# Mutating a nanobody against a Roadblock/LAMTOR2 domain-containing protein

The target, a Roadblock/LAMTOR2 domain-containing protein: MQETLDALREIPHVISVEFLDKENNNTGLSFQQLSALLNKKSRLTLIGNEGCAVFFENKSSIFLVRTEANVNLGAIDLLIDSLKKRA

The starting nanobody, numbered sequentially along its chain: EVQVVESGGGLVQPGGSLRLSCAASGFTLPFEYYLVAWYRQAPGNQHERVAIIRANGNTEYRDSVKGRFTISRDNAKNTGYLQMNSLKSEDTAVYYCATRFGLIPSPRDRFPYWGQGTQVTVSS

Computed backbone of the complex, before any changes:
Amino acid sequence: MQETLDALREIPHVISVEFLDKENNNTGLSFQQLSALLNKKSRLTLIGNEGCAVFFENKSSIFLVRTEANVNLGAIDLLIDSLKKRA
Amino acid sequence: EVQVVESGGGLVQPGGSLRLSCAASGFTLPFEYYLVAWYRQAPGNQHERVAIIRANGNTEYRDSVKGRFTISRDNAKNTGYLQMNSLKSEDTAVYYCATRFGLIPSPRDRFPYWGQGTQVTVSS
Repeated sequence: MQETLDALREIPHVISVEFLDKENNNTGLSFQQLSALLNKKSRLTLIGNEGCAVFFENKSSIFLVRTEANVNLGAIDLLIDSLKKRA
Repeated sequence: EVQVVESGGGLVQPGGSLRLSCAASGFTLPFEYYLVAWYRQAPGNQHERVAIIRANGNTEYRDSVKGRFTISRDNAKNTGYLQMNSLKSEDTAVYYCATRFGLIPSPRDRFPYWGQGTQVTVSS
């Protein structure tokens, strides 16, 4: 888990990787709103003109990757997918 | 197309009150996922943010309007509001409603959706 989160942070143009719960949620959306957006999906990617937000769920936790617009989303997707695999 | 329309401006005396409305439509997601901000611009000045209400309901105010202005929203009506009380001559400006998706992926993100503005004039 932590190794993959650290690798996400090292991808060029990634601004942050955050764990979200009721106490640690500075997104401007409530945790209930975030959960409803995911709606049992494993990942949601929002693309804006100035950057991207990638939400993903792992073991009932929600994580948010914030990026600049020119990030390699494919690299992010590969790392997130590695969390779903069993060794 | 996203559309944003302000209403409720007018002429009032100092100490008076006005309620501004911001009607929004055309979003891809429900309005409740969008934040609403009010900006104003007086002649010769730059736009300044007056108040913001986020998707989670959190609010922020410019110091000069705290205690006098209240921002609110009615998600069922796709509408934001700015209640302005104890109005002063320095509140005279064109007031603009601006909106965007409530998640801020970058601090450099801008408001892509703006209304045409509604004039507020505070004069005796």

All structures and outcomes below are computed predictions, not measurements.

## 1. R54K/A55G/I104M

In the binder's CDR2, Arg54 grazed target Gly28, while the Ala55 backbone hydrogen-bonded to target Gly28 and Gln33. In CDR3, the Ile104 backbone bonded to target Arg66. In the model, R54K/A55G/I104M appeared to boost binding, and this variant became the parent.

Lys54 packed against Gly28, Gly55 kept the backbone bonds, and Met104 settled on target Leu46 and Cys52. Arg66 now bonded to the backbones of binder Gly102 and Leu103, and binder Tyr33 reached target Leu29. Flexible methionine may suit this nonpolar patch, but no mutation could be credited alone.

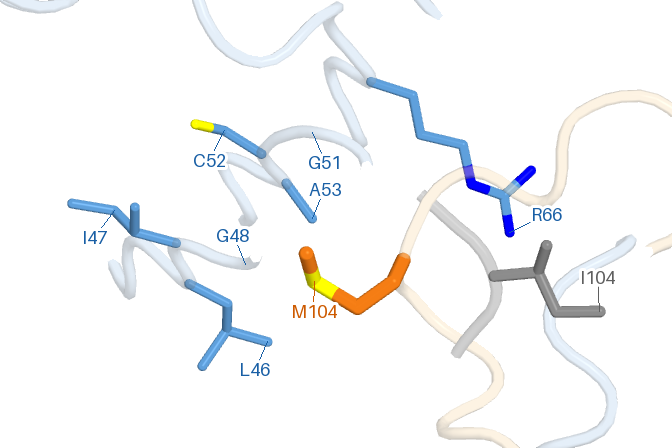
I104M, with the old side chain gray, the new one orange, and target residues including Leu46, Cys52 and Arg66 blue. These views use one predicted model apiece and draw its polar contacts as dashes; the description keeps to bonds found in a majority of the models.

## 2. K54H/N56T/M104V

Binder Lys54 touched target Gly28, and Met104 touched target Leu46 and Cys52. Binder Asn56 lay along the target's Gly28–Ser30 loop, bonding backbone to backbone with Gly28. Think of K54H/N56T/M104V as a large predicted downgrade to binding.

No reliable pose emerged, and the parent stayed. Beta-branched threonine and valine may have strained their loops, though the effects were inseparable.

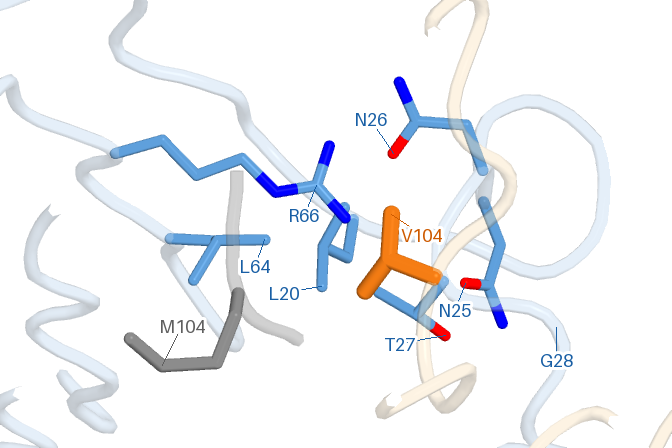
M104V overlaid on the parent's pose, near target Thr27, Leu64 and Arg66.

## 3. P112Y

Binder Pro112, in CDR3, only brushed target Glu50. P112Y came out about level with the parent in predicted binding and was not kept.

Tyrosine found no stable contact. The pose shifted, breaking the backbone bonds to target Arg66 and parting binder Met104 from target Leu46. The contacts did not explain why this cost so little.

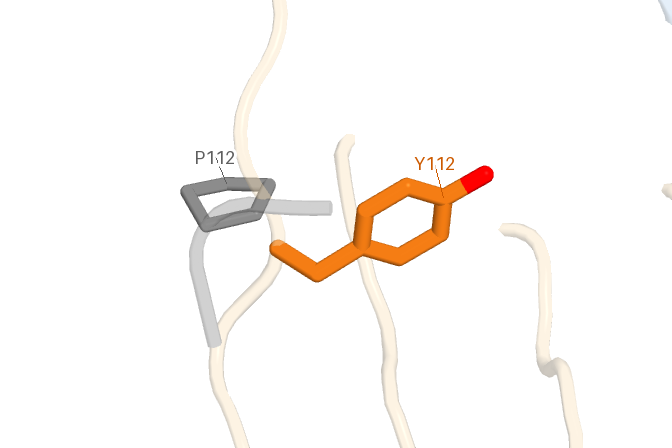
P112Y with the parent overlaid on the new pose, and no target residue near enough to draw.

## 4. K54D

Binder Lys54 rested against target Gly28. By the prediction, K54D appeared to compromise binding severely, so the parent remained.

The nanobody could not be placed with confidence. Aspartate shortens the side chain and reverses its charge, and either change could have been responsible.

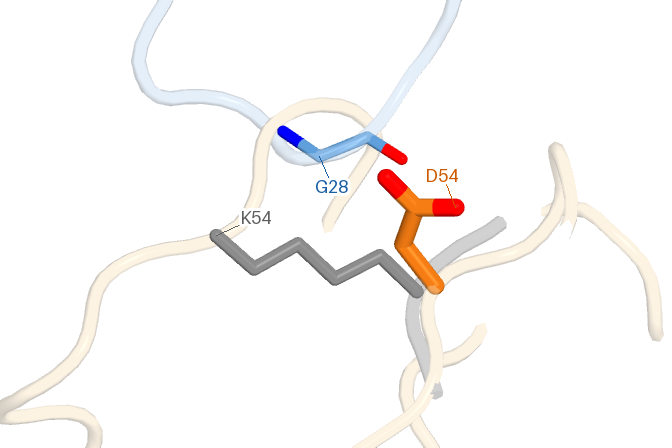
K54D overlaid on the parent's pose, beside target Gly28.

## 5. Y33F/L103M/P105F

Binder Tyr33 packed against target Leu29, Gln33 and Leu37 and hydrogen-bonded to the Gln33 backbone. Binder Leu103 contacted target Thr27, Leu46, Phe55 and Leu64 and bonded to Arg66, while binder Pro105 met target Gly51 and Arg66. Consider Y33F/L103M/P105F a steep downgrade in modelled binding.

It gave no dependable pose and was dropped. Phenylalanine lacks tyrosine's hydrogen-bonding hydroxyl, but the CDR3 mutations could have mattered as much.

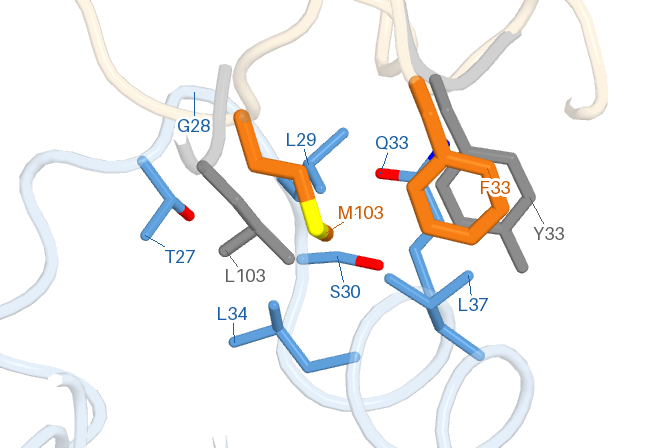
L103M and Y33F overlaid on the parent's pose, with target Thr27, Gln33 and Leu37.

## 6. L35K/N56H/P105T

Binder Leu35 skimmed target Thr27, Asn56 lined the target's Gly28 loop, and Pro105 touched target Gly51 and Arg66. L35K/N56H/P105T registered as a major predicted regression from the parent and was discarded.

Its placement was uncertain. A charge at the interface edge, a bulkier CDR2 or a looser CDR3 might each have contributed.

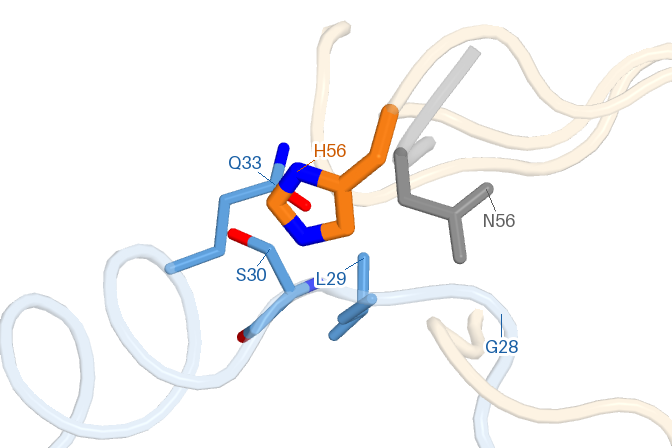
N56H overlaid on the parent's pose, along target Gly28, Leu29 and Ser30.

## 7. E32R/G55P/P105N

The backbones of binder Glu32 and Gly55 bonded to target Gln33, with Gly55 also engaging Gly28. Binder Pro105 sat against target Gly51 and Arg66. As computed, E32R/G55P/P105N appeared to weaken binding greatly, and the parent stood.

No trustworthy pose resulted. Proline restricts the backbone and lacks an amide hydrogen, making G55P a plausible but unproven cause.

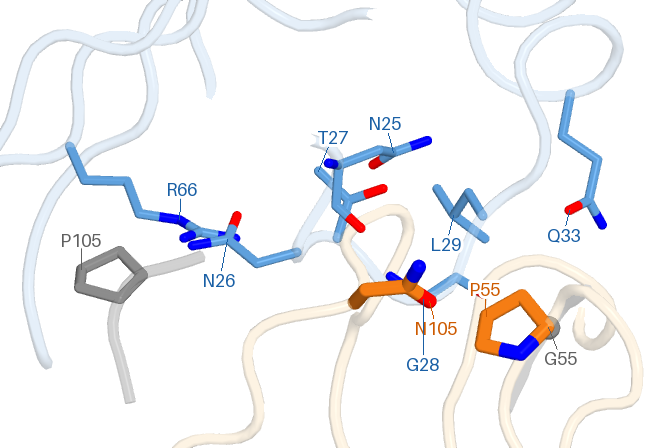
P105N and G55P overlaid on the parent's pose, with target Gly28, Gln33 and Arg66.

## 8. N56W/F101M/L103W

Binder Asn56 followed the target's Gly28 loop, Phe101 touched target Leu46, and Leu103 nestled among target Thr27, Leu46, Phe55 and Leu64. Think of N56W/F101M/L103W as a heavy downgrade in expected binding.

Its pose was unresolved, and it was set aside. The tryptophans may have been too large for these sites, although neither was tested alone.

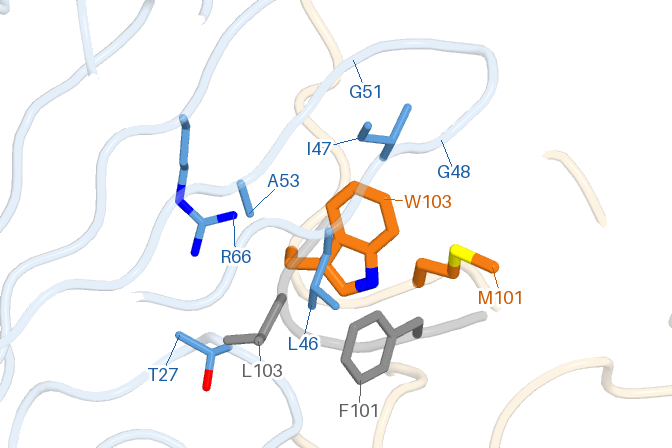
L103W and F101M, with target Thr27, Leu46 and Arg66.

## 9. Y33F/G55A/M104I

Binder Tyr33 and Gly55 both bonded to target Gln33, and Met104 covered target Leu46 and Cys52. Y33F/G55A/M104I fell far behind the parent in predicted binding and was not adopted.

The model offered no firm pose. Because Ala55 and Ile104 merely restored starting residues, suspicion fell on the missing tyrosine hydroxyl, though undoing earlier mutations could also have hurt.

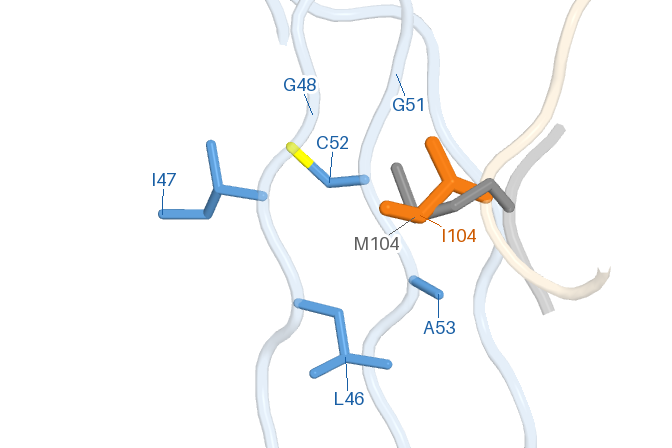
M104I, near target Leu46, Gly51 and Cys52.

## 10. Y33R

Binder Tyr33 lay against target Leu29 and the helix carrying Gln33 and Leu37. In the model, Y33R appeared to compromise binding badly, leaving the parent in place.

No convincing pose formed. Arginine can donate hydrogen bonds, but its charged, flexible chain was probably a poor substitute for a ring against leucines.

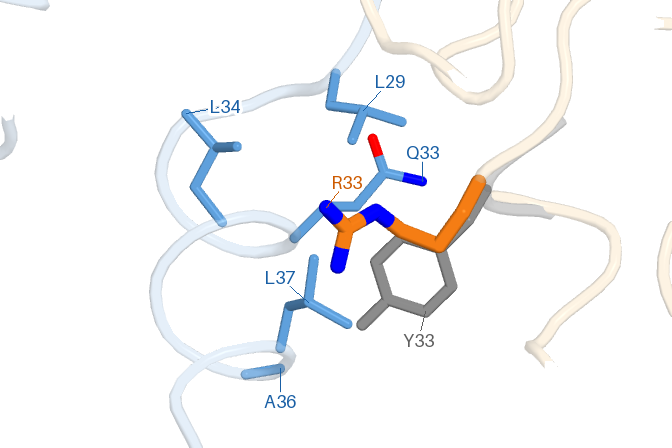
Y33R overlaid on the parent's pose, facing target Leu29, Gln33 and Leu37.

## 11. Y33I/G55T/P107H

Binder Tyr33 leaned on the target helix, Gly55 bonded to target Gly28 and Gln33, and Pro107 grazed target Glu50. Read Y33I/G55T/P107H as a large downgrade in computed binding.

It could not be positioned reliably and was dropped. Isoleucine lacks tyrosine's ring and hydroxyl, and threonine may have crowded CDR2, but the blame could not be divided.

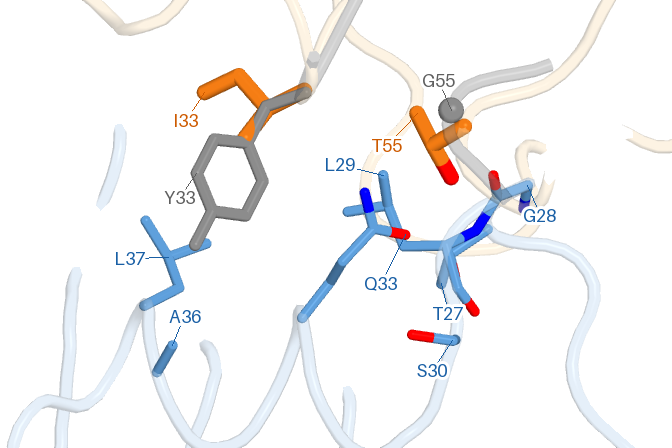
Y33I and G55T overlaid on the parent's pose, with target Gly28, Gln33 and Leu37.

## 12. P105Y

Binder Pro105 fitted against target Gly51 and Arg66. P105Y was a predicted regression from the parent, which was retained.

Tyrosine lost Gly51 and scarcely reached Arg66. Elsewhere, binder Leu103 gained target Leu29, and Pro112 gained target Glu50. These additions apparently did not offset the loss of proline's compact fit.

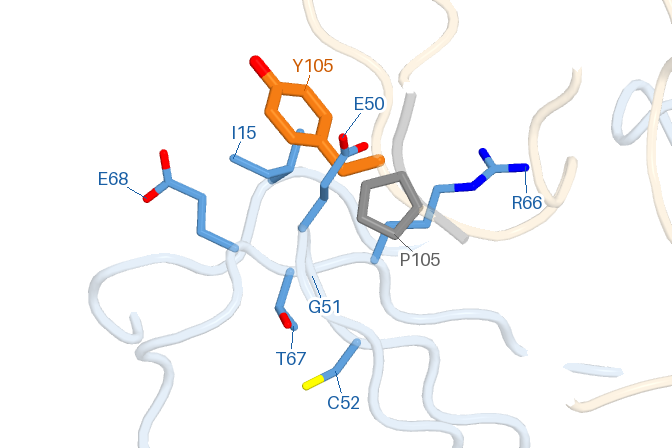
P105Y, with target Glu50, Gly51 and Arg66.

## 13. G102A

Binder Gly102 hydrogen-bonded to target Arg66 through its backbone. By the prediction, G102A appeared to boost binding, and it became the parent.

Alanine kept that bond and added packing against target Leu29. Binder Phe101, Leu103 and Met104 gained target Leu37, Leu29 and Ile47, respectively. The methyl group likely filled a small nonpolar gap and may have steadied CDR3.

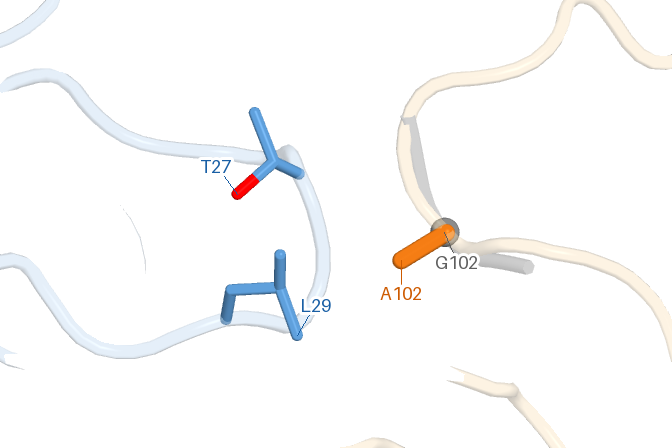
G102A, beside target Thr27 and Leu29.

## 14. P105S

Binder Pro105 now contacted target Ile15 as well as Gly51 and Arg66. Think of P105S as a downgrade to predicted binding, and one not carried forward.

Serine held only Arg66. Binder Glu32 lost its bond to target Gln33, and Phe101 left target Leu37, although a like-charge approach between binder Arg100 and target Arg66 also disappeared. With both a large and a small replacement faring worse, proline's shape and rigidity probably mattered.

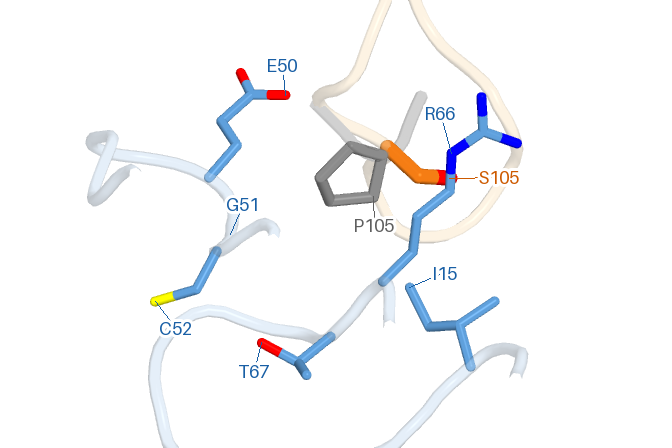
P105S, with target Ile15, Gly51 and Arg66.

## 15. L29F

The binder's own Leu29, in CDR1, touched target Leu37. L29F registered as an improvement in modelled binding and became the parent.

Phenylalanine kept Leu37 and extended to target Leu44 and Leu46. Binder Leu103 traded target Leu34 for Leu37, while Met104 lost target Ile47 and Pro105 lost target Ile15. Covering the leucine patch with a broad ring seemingly outweighed those losses.

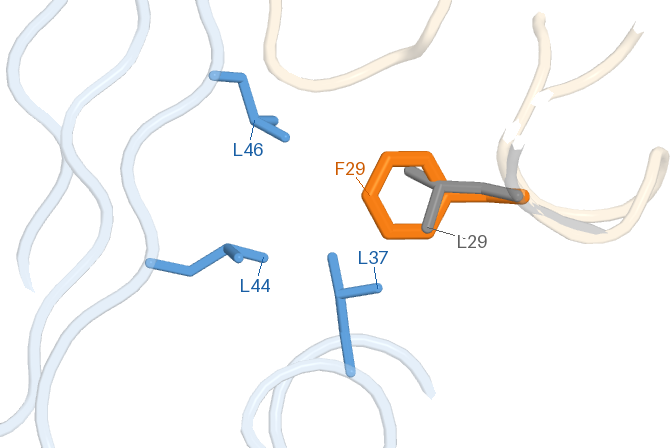
Binder L29F, against target Leu37, Leu44 and Leu46.

## 16. N56Y/P107V/P112H

Binder Asn56 bonded to target Gly28 and lined its loop, while Pro107 grazed target Glu50 and Pro112 packed against it. As computed, N56Y/P107V/P112H appeared to compromise binding severely, so the parent stayed.

Tyr56 kept the packing but lost the backbone bond, Val107 made no lasting contact, and His112 only skimmed Glu50. Binder Phe101 and Leu103 lost target Leu37 and Leu64, respectively. A new salt bridge from binder Arg110 to Glu50 apparently could not offset the combined losses.

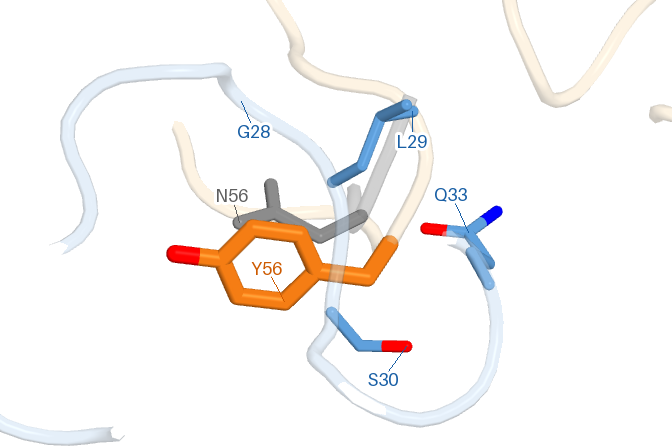
N56Y, along target Gly28, Leu29 and Ser30.

## 17. N56L

Binder Asn56 rested on target Gly28, Leu29 and Ser30, with its backbone bonded to Gly28. Consider N56L a large downgrade to predicted binding, which left the parent unchanged.

Leucine preserved those contacts, but neighbouring Gly55 lost its bond to target Gln33. Asparagine's small polar amide may help shape this turn, though the contacts only partly explained so large a drop.

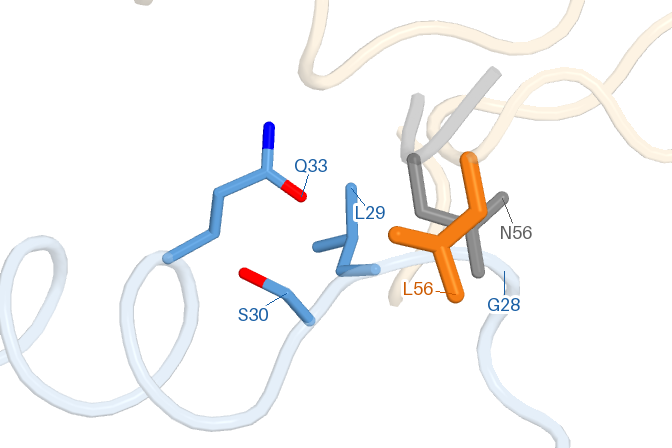
N56L, with target Gly28, Ser30 and Gln33.

## What the predictions favor

The best design was variant 15, carrying L29F/R54K/A55G/G102A/I104M. It was predicted to bind far better than the start, with a confidently modelled interface.

Its sequence: EVQVVESGGGLVQPGGSLRLSCAASGFTFPFEYYLVAWYRQAPGNQHERVAIIKGNGNTEYRDSVKGRFTISRDNAKNTGYLQMNSLKSEDTAVYYCATRFALMPSPRDRFPYWGQGTQVTVSS

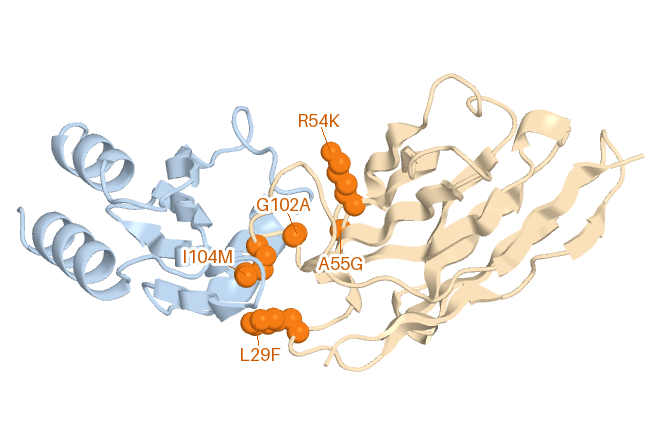
The final complex, with the target pale blue, the binder pale orange, and side chains that differ from the start as orange spheres.

The predictions favor nonpolar coverage of the target's leucine-rich surface. On the binder, phenylalanine at 29 and alanine at 102 each helped as single mutations. Phe101, Leu103 and Met104 extended that coverage, while Tyr33 supplied both a ring and a hydrogen bond to the target helix.

They also favor compact residues where the binder meets the target closely: Gly55 and Asn56 for backbone bonding along the target's Gly28 loop, with Lys54 alongside, and rigid Pro105 against target Gly51 and Arg66.

Single mutations argue against binder arginine at 33, aspartate at 54, leucine at 56, and tyrosine or serine at 105. Combined mutations suggest, less firmly, avoiding extra bulk at 55, 56 or 103 and keeping the Tyr33 hydroxyl.